User: The target is a bacterial DUF4242 domain-containing protein: MDVSAVLIQLKPDVLENVEAWKEELNARKDEAIETLRVEGVHVESWFHLELEGNDYLIAYMRADDIAKAEQIGKASNFSIDQVHKQFKSNWMKVFPATLLVDLENKSDEVE

The starting design is a 69-residue minibinder: GKTPVEKAADFMTHADFNRAMALIQRLIDENAGDSELAAALERLKAETIDAYLDKMDRETGVPIKTVGR

The two are predicted to dock like this:
């Protein structure tokens, strides 16, 4: 299991584009989830925060192999993946985070 | 060498990119009855997005493509 978090600084004045992107993903949630299944992604969560007058996203992912998931997504022909790629035009800067600890309660898993 | 789309993307501001996306989408919609032309326009749209993201990656120094899918 790979786990990542990235802080993304948005370009100025793009919050209406973030809202539109959020609404489209929620309306097409089943399609988005199918791309996660194909990529081996278990969890993908997005957060917005404002800090010191700038807007940011936090992108959190849990996947079997994040490098492979990113490669599959990069080559994807799913129409919803084009929506996501076009959305990235609103980003200004990315700050990958270092994973310090990963605690997962897998109470249903038998070993 | 770069393709004509890749060369054009090097000079796009974000506003230029948004205008290009709106124009290409309008042409796709106007030509929905011509499947070959519509497919070519969809390909142009995808190529333009990829080229613009590549430009952004070069300018930021941290590949934006490493985030999510």

Where does it sit on the target?

Reply: It lies against the target helix carrying Lys85, Gln86, Lys88 and Ser89, using its second and third helices. Its C-terminal loop runs past the target's Trp91 and Val94 and ends in Arg69, which forms salt bridges with the target's Glu44 and Asp81. All structures and outcomes here are computed predictions, with nothing measured in an assay.

User: What does D50W/Y52I do to the starting design?

Reply: The modelled interface deteriorates. Binder Asp50 originally pairs with target Lys85, while binder Tyr52 hydrogen-bonds to target Lys11 and rests on Ser89. Both substitutions put hydrophobic groups beside polar residues, but the candidate has no reliable pose to show which matters.

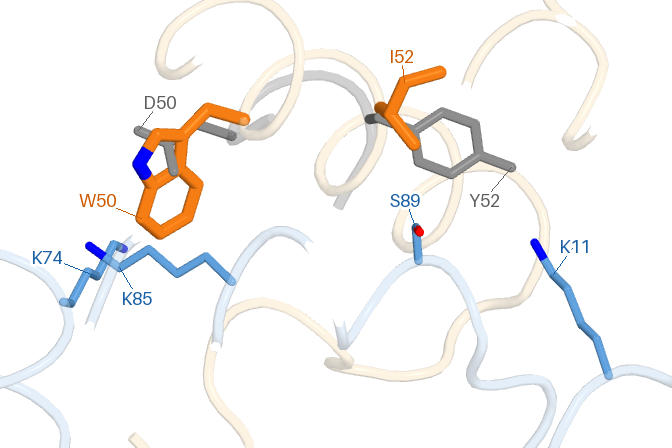
D50W/Y52I near target Lys11, Lys85 and Ser89, with old side chains gray, new ones orange and target residues blue. Only one of the repeated predictions is pictured each time, with dashes for its possible hydrogen bonds; the text counts only contacts that most of the models share.

User: How about L53Y/I64W?

Reply: The modelled interface deteriorates sharply. In the start, binder Leu53 lies against target Lys85 and Lys88, and binder Ile64 against target Trp91. Larger rings may crowd these spots, though the candidate cannot be placed with confidence. The start remains the incumbent, the best design so far.

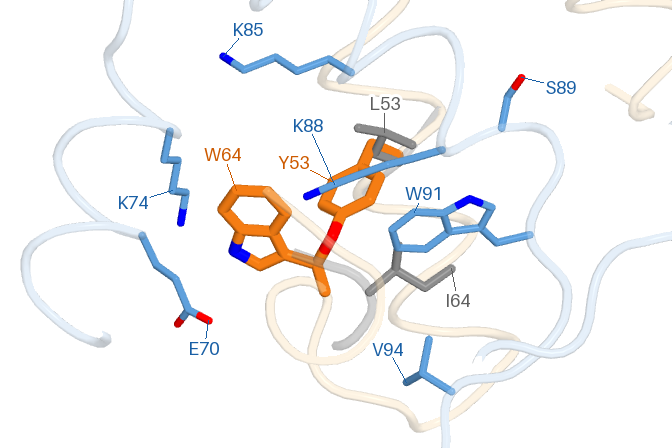
L53Y/I64W laid onto the earlier design's pose, with target Lys85, Lys88 and Trp91.

User: And M56F/I64L?

Reply: The modelled interface improves, making this candidate the incumbent. Binder position 56, in the third helix, shifts from target Ser89 to Lys11 and Met92. In the binder's loop, Leu64 keeps the contact with target Trp91 and adds packing and a backbone hydrogen bond to Lys88. Binder Thr66 also gains a backbone bond to target Lys74. A better-seated loop could explain the gain, but neither substitution is tested alone.

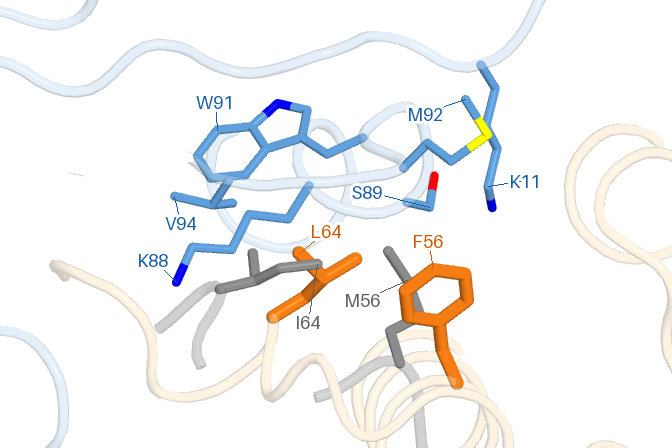
M56F/I64L among target Lys11, Lys88, Trp91 and Met92.

User: What happens with H14N/L64Y?

Reply: There is a large deterioration in the modelled interface, and no dependable pose. The incumbent's His14, in the second helix, nestles among target Lys11, Ser89 and Asn90, hydrogen-bonding to the latter two. Asparagine may not reproduce that fit, and tyrosine may unsettle the loop beside target Trp91.

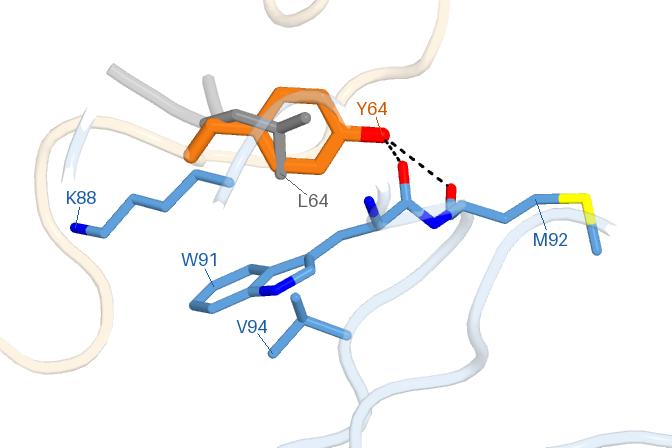
L64Y beside target Lys88, Trp91, Met92 and Val94.

User: How does H14F/T66S fare?

Reply: Its modelled interface deteriorates. Binder Phe14 keeps histidine's packing partners and adds target Val14, but its ring cannot make the hydrogen bonds. Binder Ser66 only grazes target Lys74, losing the backbone bond. Extra packing seems a poor exchange for these polar contacts.

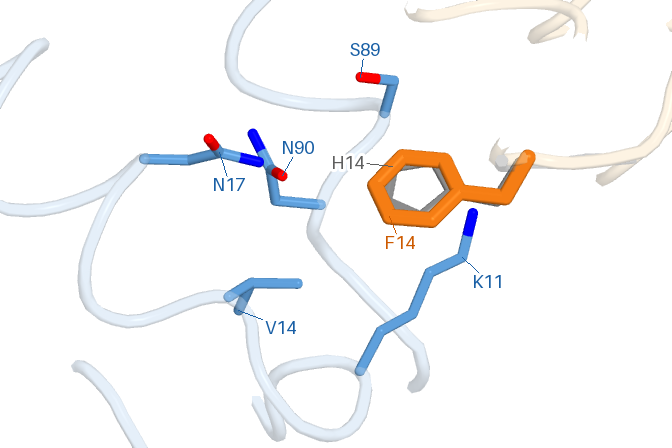
H14F with target Lys11, Val14, Ser89 and Asn90.

User: What about F56Y/L64F?

Reply: This pair makes the modelled interface deteriorate greatly. It adds a hydroxyl where binder Phe56 meets target Lys11 and Met92, and a rigid ring where binder Leu64 meets target Lys88 and Trp91. Either could be hard to accommodate, and the pose is too uncertain to tell.

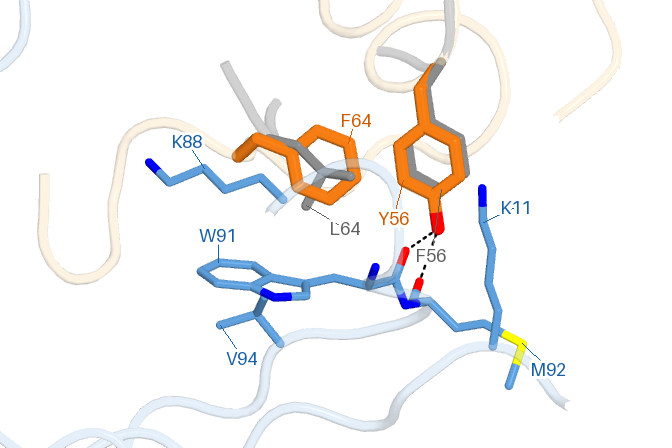
F56Y/L64F near target Lys11, Lys88, Trp91 and Met92.

User: And F17S/K45Y?

Reply: The modelled interface deteriorates severely, leaving no trustworthy placement. The incumbent's Phe17 covers target Gln86 and Ser89 from the second helix, whereas its Lys45, in the third, hardly reaches Gln86. Losing the broad ring is a plausible cause, although the new tyrosine may contribute.

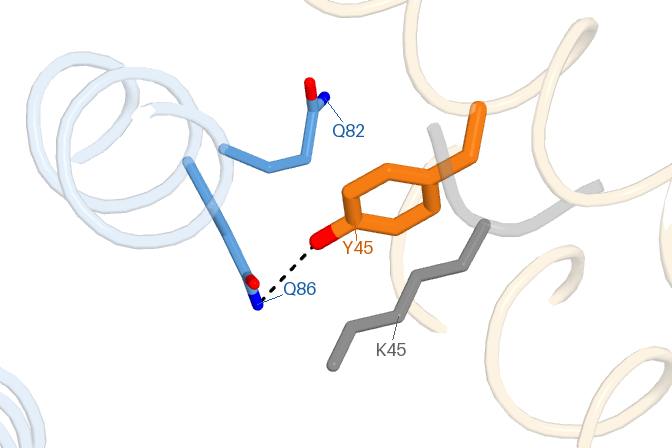
K45Y beside target Gln82 and Gln86.

User: What comes of F56M/V62Q?

Reply: The modelled interface improves, and both substitutions carry forward. Binder Met56 returns to target Ser89. Where binder Val62 only brushes target Met92, Gln62 lies along target Lys93 and hydrogen-bonds to the Val94 backbone, a natural role for an amide beside a strand. The binder's Pro63 and Leu64 gain packing on that strand too. This may outweigh the losses, which include Leu64's packing on target Lys88 and the salt bridge from binder Asp50 to target Lys85.

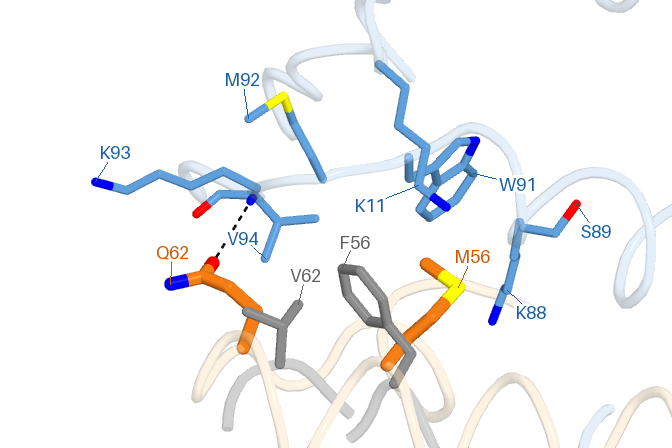
F56M/V62Q with target Ser89, Met92, Lys93 and Val94.

User: How does H14D/Y52W compare with that incumbent?

Reply: The modelled interface deteriorates. Binder Asp14 gains a salt bridge to target Lys11 but gives up Ser89 and Asn90. Binder Trp52 scarcely meets target Lys11 and Ser89, both of which tyrosine engages. The new charge pair apparently cannot replace that close fit.

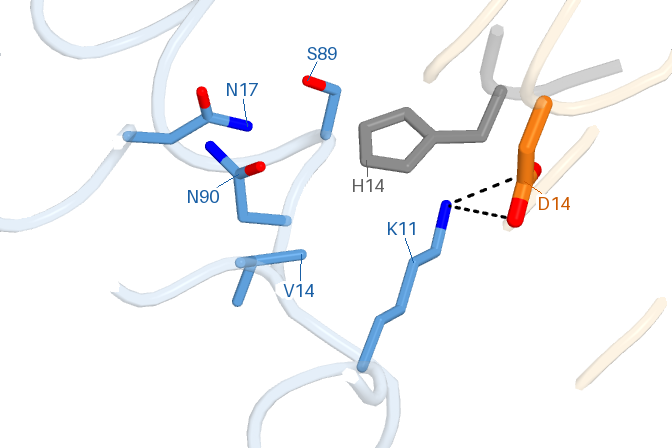
H14D among target Lys11, Ser89 and Asn90.

User: And H14Q/L64E?

Reply: Here the modelled interface deteriorates steeply, with no credible pose. Glutamine lacks the ring that binder His14 sets against target Ser89 and Asn90. Glutamate brings a charge where binder Leu64 packs along the largely hydrophobic target stretch from Trp91 to Val94. Either change might be responsible.

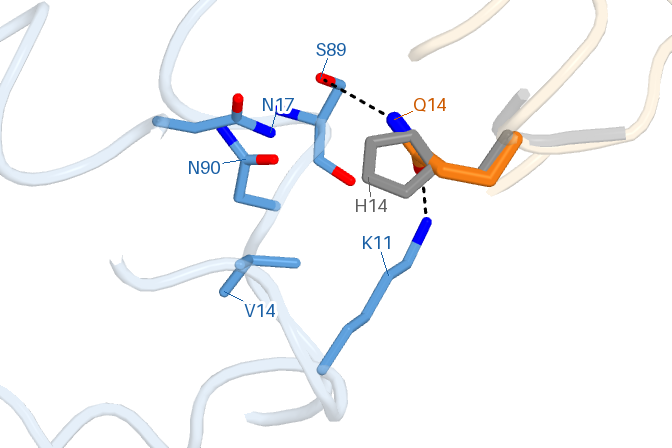
H14Q near target Lys11, Ser89 and Asn90.

User: What does L64Y/K65Q do?

Reply: It causes the modelled interface to deteriorate. Binder Tyr64 hydrogen-bonds to target Lys88 and Met92 but leaves Lys93, while binder Gln65 keeps the backbone bond to Lys88. Elsewhere, binder Pro63 comes off target Val94 and binder Tyr52 loses its bond to target Lys11. With gains as well as losses, the contacts give no clear explanation.

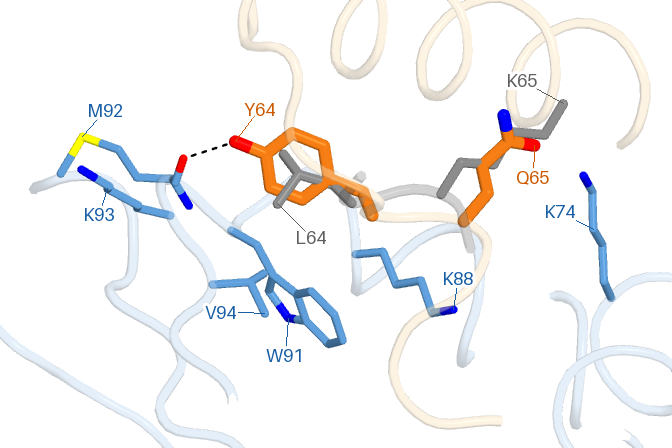
L64Y/K65Q alongside target Lys88, Trp91, Met92 and Lys93.

User: How about Q62T/G68F?

Reply: The modelled interface deteriorates. Binder Phe68 finds packing on target Val6, Trp46 and Ala59 that glycine cannot offer. However, the shorter binder Thr62 touches target Val94 without bonding to its backbone, and the binder's Pro63 and Leu64 lose strand contacts. Holding that strand may matter more than adding hydrophobic contact elsewhere.

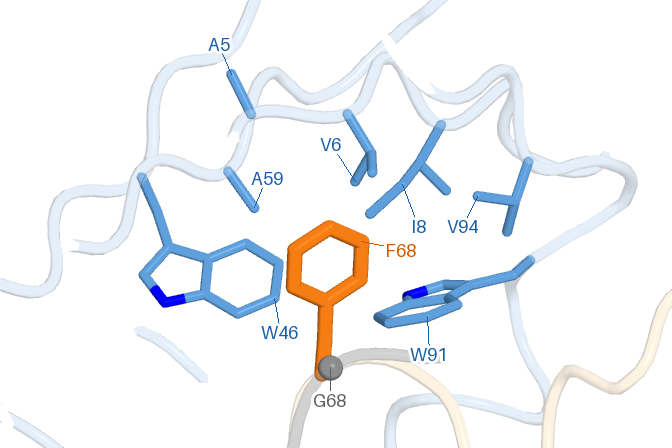
G68F with target Val6, Trp46 and Ala59.

User: What is the result of A46V/K65R?

Reply: A deterioration of the modelled interface. Binder Val46, in the third helix, packs on target Gln82, which alanine hardly reaches. Binder Arg65 retains the backbone bond to target Lys88 but brings its positive charge near Lys74 and Lys85. Repulsion may contribute, as may binder Leu64 slipping off target Trp91 and Met92.

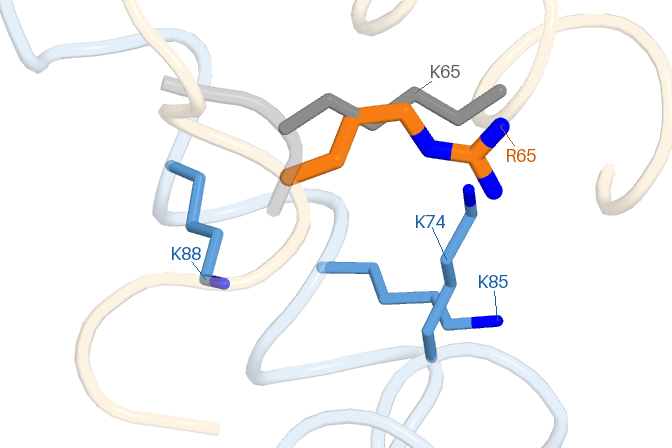
K65R among target Lys74, Lys85 and Lys88.

User: And Y52E/R69Y?

Reply: The modelled interface deteriorates heavily. The incumbent's Arg69 forms salt bridges with target Glu39, Glu44 and Asp81 and a hydrogen bond with Thr35. Tyrosine finds other partners, including target Val6 and Trp46, but offers the acidic cluster no countercharge. That loss probably matters, though binder Glu52 also largely lets go of target Lys11 and Ser89.

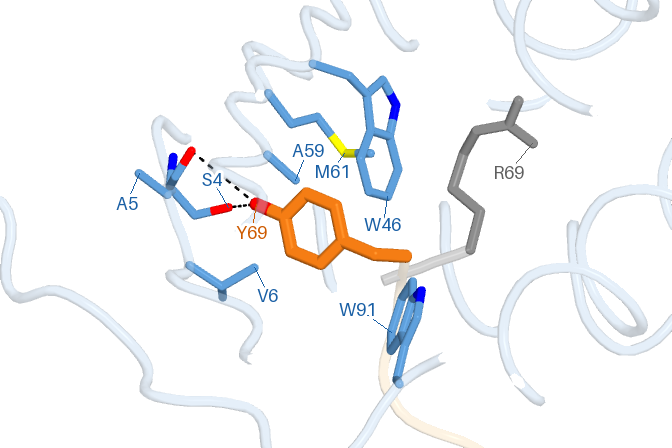
R69Y near target Ser4, Val6, Trp46 and Met61.

User: What about F11L/L64I?

Reply: With these the modelled interface improves, and the candidate becomes the incumbent. Binder Ile64 keeps target Trp91 and Met92, trading Lys93 and Val94 for packing and a backbone hydrogen bond at Lys88. Binder Tyr52 loses its bond to target Lys11, so that bond appears dispensable. Binder position 11, in the first helix, has no consistent target contact before or after, so any effect there is presumably indirect. The credit cannot be divided.

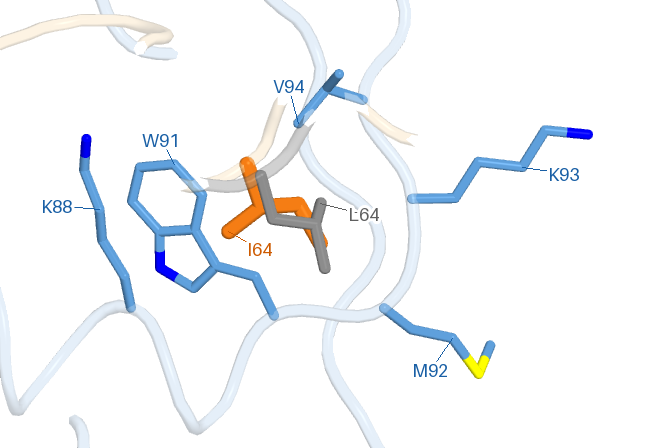
L64I beside target Lys88, Trp91 and Met92.

User: How does A46T/Y52N turn out?

Reply: The modelled interface deteriorates by a wide margin. Binder Thr46 gains a hydrogen bond to target Gln82, but the small binder Asn52 barely reaches target Ser89, and binder His14 loses a bond to that serine. The tyrosine ring may help hold this patch together.

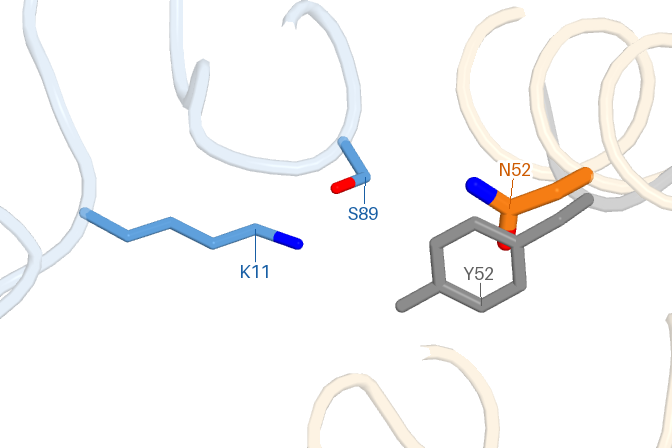
Y52N with target Lys11 and Ser89.

User: And F17N/K45S?

Reply: The candidate's modelled interface deteriorates drastically, and its pose is unresolved. Since binder Lys45 makes little contact, the likelier cause is replacing binder Phe17 with a small polar residue over target Gln86 and Ser89, but the two changes are not separated.

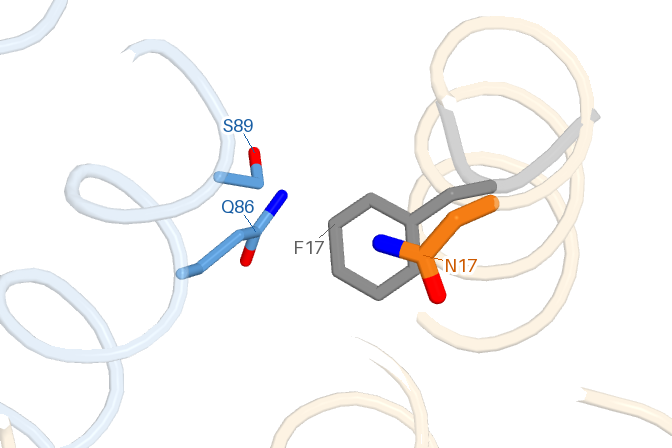
F17N laid onto the earlier design's pose, with target Gln86 and Ser89.

User: What happens with M21L/A46E?

Reply: The modelled interface deteriorates. Binder Leu21, in the second helix, rests on target Gln86 as methionine does, and binder Glu46 gains a salt bridge to target Lys85. Binder Gly68 loses its backbone bond to target Glu70, but the contacts near the substitutions do not explain the result.

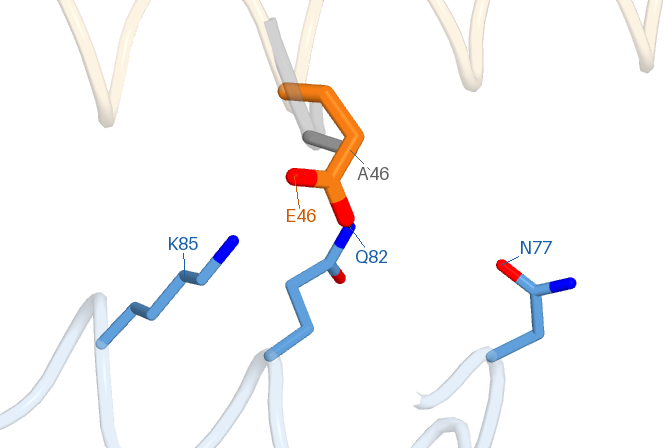
A46E near target Asn77, Gln82 and Lys85.

User: How about F17V/A46T?

Reply: Relative to the incumbent, the modelled interface deteriorates. The binder's Thr46 and Lys45 gain hydrogen bonds to target Gln82, while its Val17 loses the packing on target Gln86 and Ser89. Valine is hydrophobic but short, which suggests that this position needs reach too.

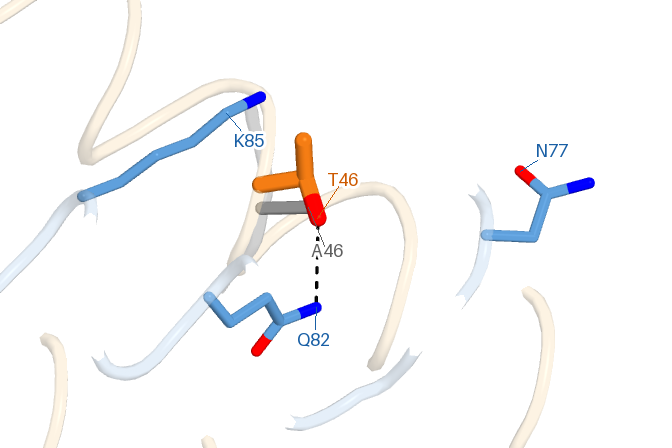
A46T beside target Asn77, Gln82 and Lys85.

User: Which design comes out best overall?

Reply: The incumbent produced by F11L/L64I: GKTPVEKAADLMTHADFNRAMALIQRLIDENAGDSELAAALERLKAETIDAYLDKMDRETGQPIKTVGR

Its predicted interface is confident and far better than the start's. Because binder positions 56 and 64 return to their original residues, the net change is just F11L/V62Q.

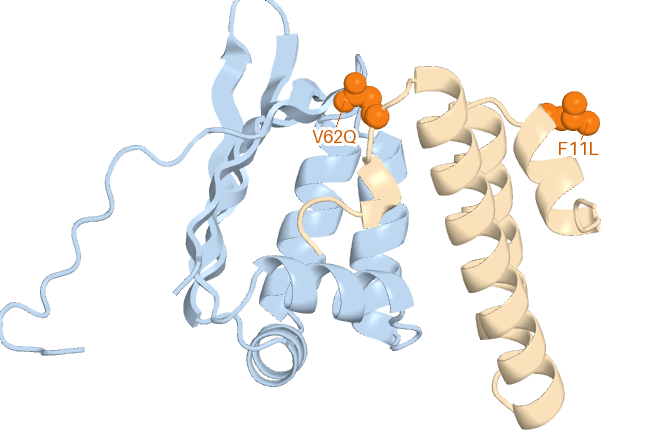
The final complex, with the target pale blue, the binder pale orange and the side chains changed by F11L/V62Q as orange spheres.

User: What does this target want from a binder?

Reply: The predictions favor close packing over the target helix from Lys85 to Asn90. The binder supplies a hydrogen-bonding ring at His14, aromatic rings at Phe17 and Tyr52, and nonpolar side chains at Met21, Ile49, Leu53 and Met56.

In the binder's loop, they favor glutamine at 62 to reach the backbone of target Val94, aliphatic residues at 64 and 67 against target Trp91, and backbone hydrogen bonds to target Lys88. Arginine at binder position 69 complements the target's Glu39, Glu44 and Asp81.

The cautions are inferences, since every substitution comes paired with another. The predictions disfavor replacing the binder's His14, Tyr52 or Arg69, shrinking its Phe17, putting an aromatic or acidic residue at 64, and placing arginine at 65 among the target's lysines. They also weigh against gaining peripheral contacts at the cost of the packing around target Ser89 or the loop's hold on the neighboring strand.